Side-chain changes in a nanobody designed against ribonuclease VapC

The target is ribonuclease VapC from a Nitrososphaerota archaeon, with the sequence: MKIFIDTSVLSDLKLPEVADEMVKRRLGADEFYLSAITHFQVLWGYSSAGLSAEKYERLLEVTEMGIAPVTRLDSEEAARMKPKRGDLLDALIAACVKRHDANIWTSDKDFLKFLPKARTRLV

The starting nanobody, numbered sequentially like the target, is: QVQLQESGGGLVQPGGSLRLSCSASGSMSRIYLVGWYRQALGKQRELVANIVFGLDINYIDSVKGRFTISRDNAKNMVYLQMNSLKPEDTAVYFCNAKAFGGSLSPGEKDYWGQGTQVTVSS

Modelled complex:
């Protein structure tokens, strides 16, 4: 199963319990991803703060995190979701999650506007 | 959308300690940066410490080794433990949070508390 990680959950990946779960899931052939939109959000946040994203890049490496591209189909699906201005990136991320038949881990309840509760792990 | 409230300021002697707390209400899910700034009388507001995506912790040089920033996500709290306080640390301390907007144009939403006074009397 594919699992997408939202920006709101990045720090939780360092918690021992979460790290252990990720290892067990990878042994069971689960894969962890950021969408390219999520990756952009993180890099932009670091750049805007005038800081190096080195620790973030290291986290991606040690967690074996993939980065899933955003496609034309994701743009079309996100537009069909009719997101409000405050939700534009969330809709694109949700479209990407949906196209991969994946789940998302997030603390952002706003993803429930675009994804069923069964695909959304609220942490 | 997010409201921040500081507490824990006060008067302390040089070498003393204080712990500042910042209570956040509202949605924290899009907050990517939390931090503490301070503003001494007649000076510009300056960064003290921040946490970026919960991954990086940064301090200005004058507080390294003396101050510790931390965050409790379950309680929506941000803390600043201040040890070995000096008269130069006297300032109003502000909690800050930065969030992504939904539109790239507004980019960041910047939230500030009202501040809490810290006075280190020599």

All structures and binding outcomes described here are computational predictions, not measurements.

The first design makes the change D56T in the nanobody's CDR2. D56 packs against and hydrogen-bonds to target Y46, and forms a salt bridge with target K55. The change is predicted to stabilize the complex, and this design becomes the incumbent, the best so far and the basis for further changes. T56 keeps both interactions with Y46 but gives up K55. In CDR3, P106 gains packing on target W44, while S103 loses a backbone hydrogen bond to target R85. Threonine may suit the position because it can hydrogen-bond to the tyrosine without bringing a charge against the ring.

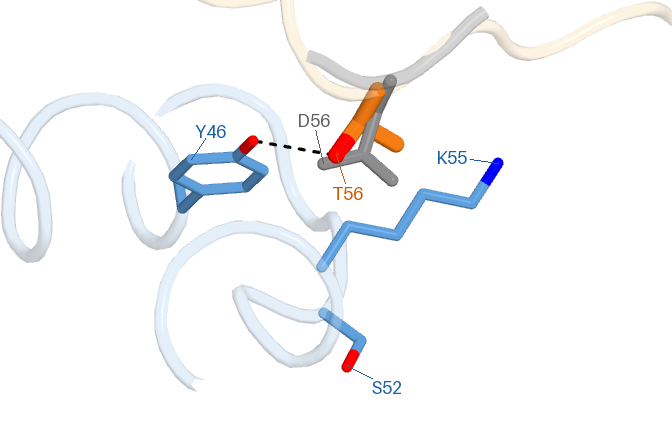
D56T beside target Y46, S52 and K55, with the old side chain in gray, the new one in orange and target residues in blue. In every panel, a dashed line is a polar contact in that particular model; the text follows the consensus of the predictions, so the two can differ.

V52Y replaces a CDR2 valine that rests on target Y46. The calculation strongly disfavors it, and the incumbent stays. No reliable binding pose emerges, so there are no new contacts to examine. A tyrosine ring is plausibly too large for the space beside Y46.

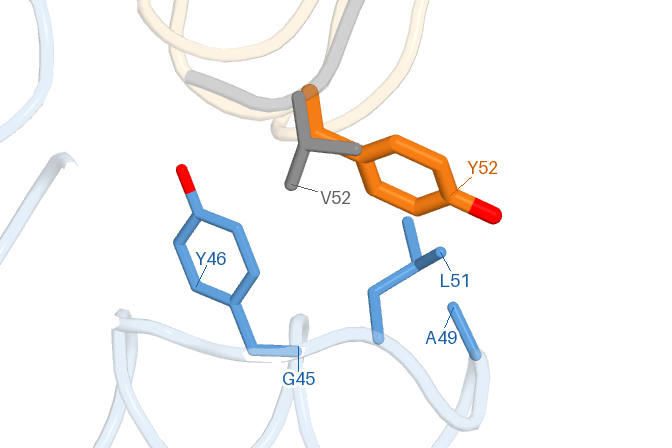
V52Y with target G45, Y46, A49 and L51.

Y32F+T56D removes the hydroxyl from a CDR1 tyrosine lying on target G45 and returns aspartate to position 56, where threonine contacts target Y46. The pair is computed to be unfavorable and is dropped. F32 still lies on G45, and D56 recovers its salt bridge with target K55. The result agrees with the earlier preference for threonine, although any contribution from Y32F cannot be separated out.

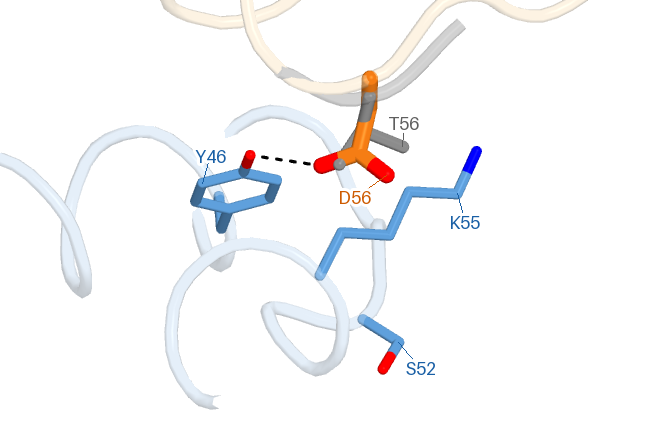
T56D with target Y46, S52 and K55.

In L33N+S103G, both original residues lie at the margin of the interface: L33 in CDR1 grazes target A49, and S103 in CDR3 grazes target L89. This design is favored by the calculation and becomes the incumbent. N33 remains in slight contact with A49, G103 brushes target R85 and L89, and the nanobody's framework residue R71 gains a hydrogen bond to target S11. Glycine might let CDR3 settle more easily, but the contacts explain little and neither change can be credited alone.

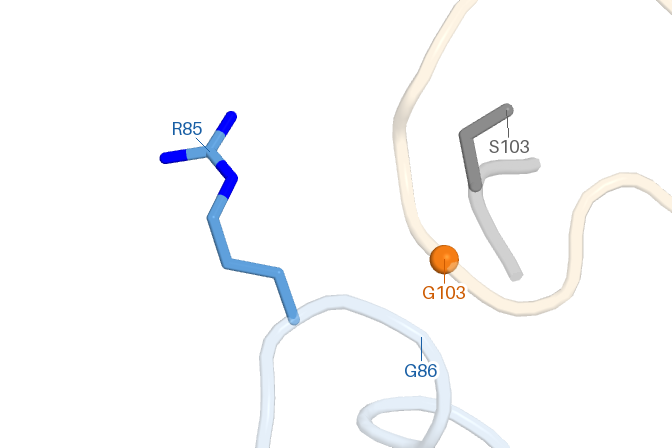
S103G with target R85 and G86.

G54M adds a long side chain at a CDR2 glycine that only skims target S11 and K14. It is predicted to destabilize the complex greatly and is not kept. M54 packs on S11 and makes a backbone hydrogen bond to K14, and nanobody V52 gains target L51, while the bond from R71 to S11 disappears. The added contacts do not account for the outcome. The loop may need the backbone freedom or small size of glycine.

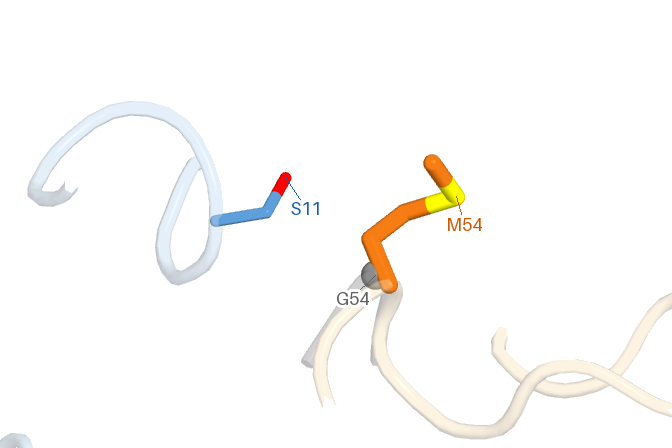
G54M with target S11.

F53W+L55E alters neighboring hydrophobic residues of CDR2. F53 packs on target T7, V42, G45 and Y46, and L55 on target L10, S11, K14, Y56 and L59. The combination is computed to be highly unfavorable, leaving the incumbent in place. The nanobody can no longer be positioned with confidence. Tryptophan may overfill its site, glutamate may be ill suited to a largely nonpolar one, or both.

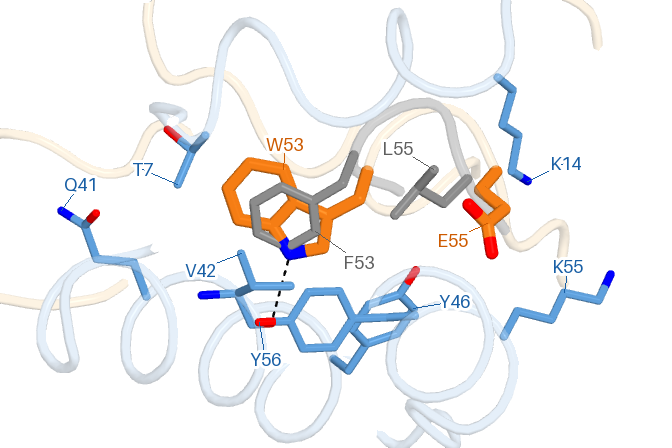
F53W+L55E with target T7, K14, Q41, V42, Y46, K55 and Y56.

Y32E puts an acid in place of the CDR1 ring that covers target G45. The calculation disfavors this design by a wide margin, and Y32 is retained. E32 hydrogen-bonds to target T7 but no longer packs on G45. Elsewhere, nanobody P106 gains target S48 and R71 loses target S11. A glycine in a helix leaves a flat patch that an aromatic ring covers well, and a polar contact is probably a poor substitute.

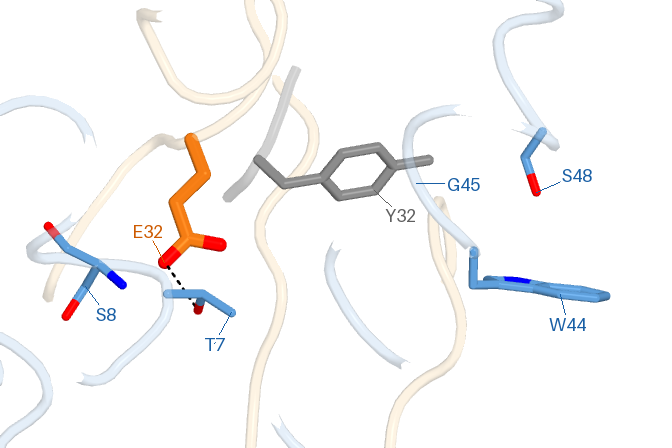
Y32E with target T7, S8, W44, G45 and S48.

S29R lengthens a CDR1 residue that packs on target D108 and gives it a positive charge. Predicted stability is essentially unchanged, so the incumbent stands. R29 packs on and forms salt bridges with target D108 and D110, while nanobody R71 loses its bond to target S11. The neighboring R30 already pairs with both aspartates, so another arginine may add too little to repay the cost of ordering and desolvating it.

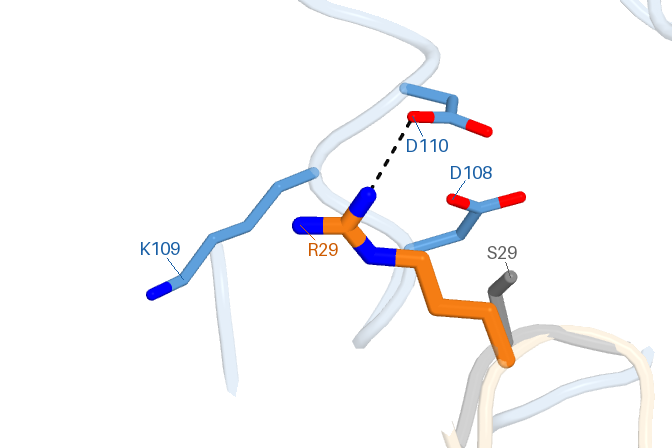
S29R with target D108, K109 and D110.

G102Y introduces a ring at a CDR3 glycine in light contact with target R85, G86, L88 and L89. The change is computed to be roughly neutral and is not adopted. Y102 packs on R85 and G86. There appears to be room for a large residue beside this target loop, but little reward for filling it.

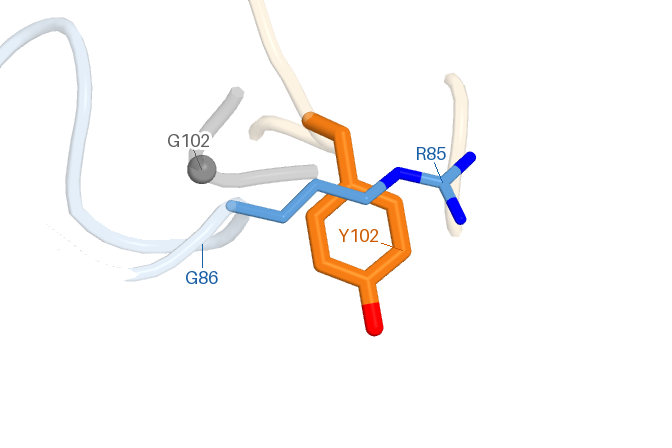
G102Y with target R85 and G86.

The design V52L+L55E changes the valine on target Y46 together with the leucine that contacts target L10, S11, K14, Y56 and L59. A large destabilization is predicted, and both changes are discarded. L52 reaches target A49 and L51 as well as Y46. E55 forms a salt bridge with K14 but loses the leucine's other partners. That lost packing is the likelier cause, though this design does not isolate it.

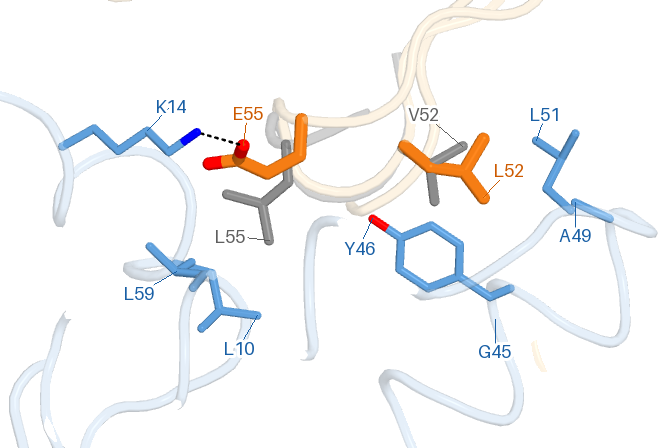
V52L+L55E with target L10, K14, G45, Y46, A49, L51 and L59.

F53L substitutes a smaller, aliphatic side chain for the ring on target T7, V42, G45 and Y46. It is disfavored by the calculation, so F53 remains. L53 holds on to V42 and Y46 but loses T7 and G45. Hydrophobicity alone seems insufficient here, since leucine lacks the reach and flat face of phenylalanine.

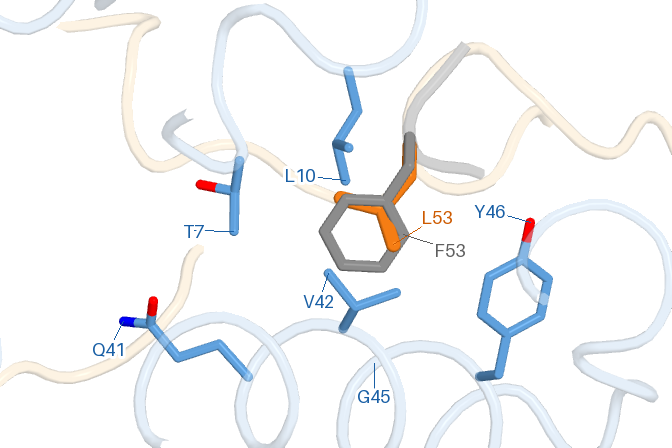
F53L with target T7, L10, Q41, V42, G45 and Y46.

At the end of CDR2, N58I replaces an asparagine that packs on target L51. This change is computed to be strongly unfavorable and is set aside. The prediction gives no dependable pose. Although isoleucine looks like a natural partner for leucine, its branched shape or its lack of a polar amide may be a problem; the contacts do not settle the matter.

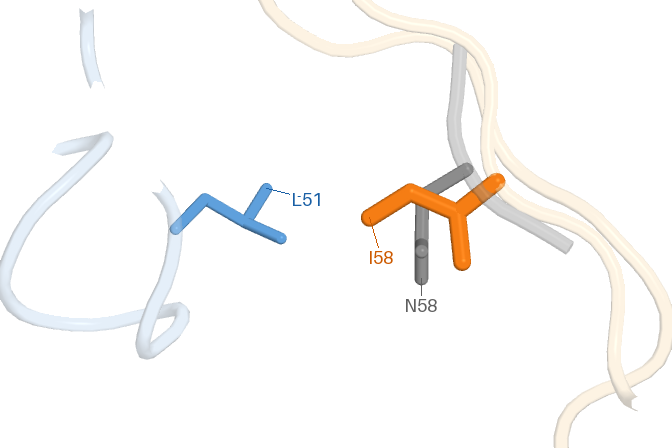
N58I with target L51.

L55R places a long, basic side chain where leucine meets target L10, S11, K14, Y56 and L59. The complex is predicted to be much less stable, and the incumbent is unchanged. No convincing binding mode is found. Arginine would bring charge onto a nonpolar patch and close to target K14 and K55, which could repel it.

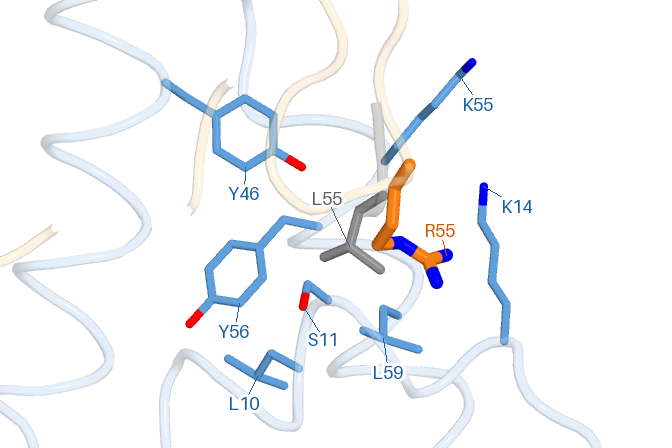
L55R with target L10, S11, K14, Y46, K55, Y56 and L59.

V52I adds a single carbon to the valine against target Y46. The calculation has no clear preference, and valine is kept. I52 extends to target A49 and L51, and nanobody G102 gains a backbone hydrogen bond with target L88. Taken with V52Y, this suggests a site that accepts a modest aliphatic enlargement, without benefiting from it, but not a bulky ring.

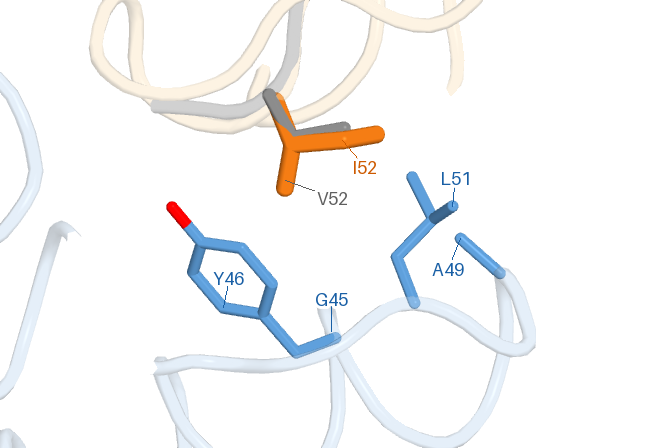
V52I with target G45, Y46, A49 and L51.

Y32W+T56K enlarges the ring on target G45 and replaces the threonine that hydrogen-bonds to target Y46. The pair is heavily disfavored by the calculation and is not carried forward. The arrangement of the complex becomes uncertain. Tryptophan could crowd the helix, and lysine could be repelled by target K55, but their effects cannot be distinguished.

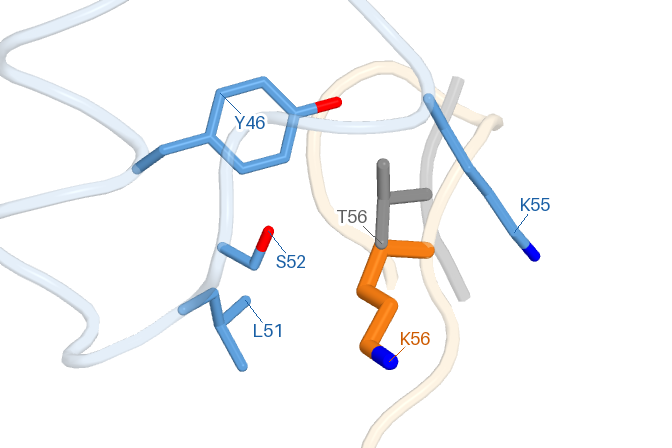
T56K with target Y46, L51, S52 and K55.

L55D tests a short acid, by itself, in place of the leucine on target L10, S11, K14, Y56 and L59. It is predicted to destabilize the complex severely, and L55 stays. D55 makes a salt bridge with target K14, a hydrogen bond to target Y46 and a backbone hydrogen bond to target K55, but leaves L10, Y56 and L59. The wider interface shifts too: the nanobody gains some packing on target L51 and D108, but R30 loses its bonds to target G86 and D87, and F53 loses target T7. Since either charge fares badly at position 55, hydrophobic packing probably matters more here than ion pairing.

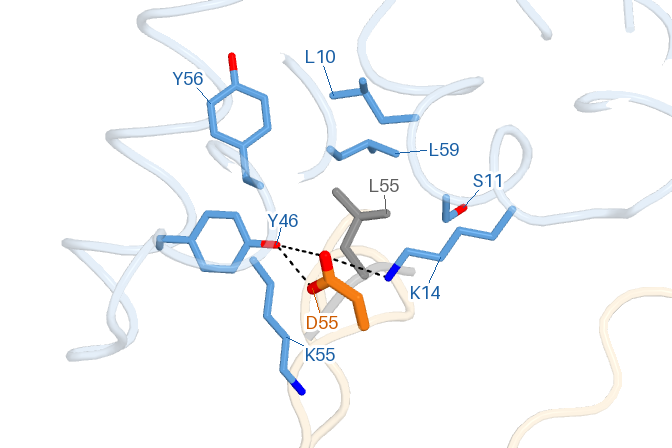
L55D with target L10, S11, K14, Y46, K55, Y56 and L59.

F100L exchanges a CDR3 phenylalanine that packs on target Q41 for leucine. The change is computed to be favorable, and the design becomes the incumbent. L100 contacts target T7 and W44 as well as Q41, and nanobody G102 forms backbone hydrogen bonds with target L88 and L89, although R71 loses target S11. The smaller side chain probably fits more closely and lets CDR3 approach the target backbone.

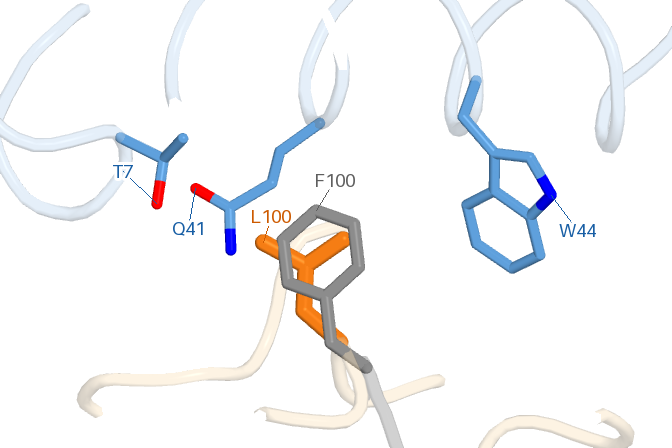
F100L with target T7, Q41 and W44.

The best design overall carries L33N+D56T+F100L+S103G. It has a confidently modeled interface and is strongly favored over the starting nanobody by the calculation. Its sequence is: QVQLQESGGGLVQPGGSLRLSCSASGSMSRIYNVGWYRQALGKQRELVANIVFGLTINYIDSVKGRFTISRDNAKNMVYLQMNSLKPEDTAVYFCNAKALGGGLSPGEKDYWGQGTQVTVSS

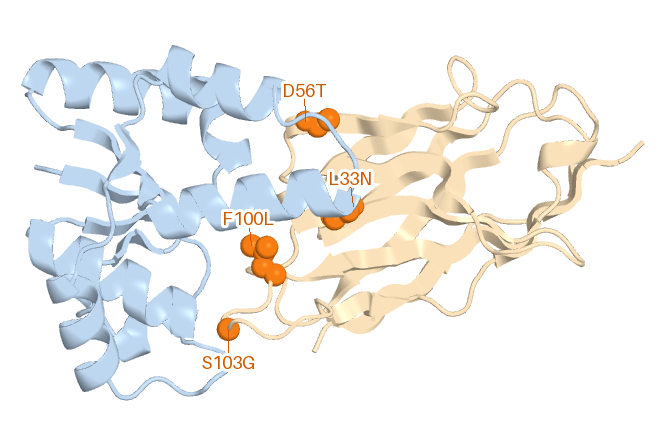
The whole final complex, with the target in pale blue, the nanobody in pale orange and side chains that differ from the start as orange spheres.

The predictions favor a binder that covers the target helix bearing Q41 to Y46, and the adjoining nonpolar patch, with uncharged side chains of well-matched size. In CDR2, this means phenylalanine at 53 over target V42, G45 and Y46, leucine at 55 against target L10, Y56 and L59, valine or isoleucine at 52, and threonine at 56 hydrogen-bonded to target Y46, with G54 and N58 retained. In CDR1, Y32 lies on target W44 and G45, while R30 pairs with the target's acidic D87, D90, D108 and D110; R30 is never varied, so its importance is inferred from its contacts. In CDR3, leucine is preferred to phenylalanine at 100, and the G102 backbone bonds to target L88 and L89. N33 and G103 are supported only as a pair.

The calculations argue against charge at nanobody position 55, acids at 32 and 56, bulky residues at 52 and 54, leucine at 53 and isoleucine at 58. Extra salt bridges bring no predicted gain in these designs, and they do not make up for lost hydrophobic packing.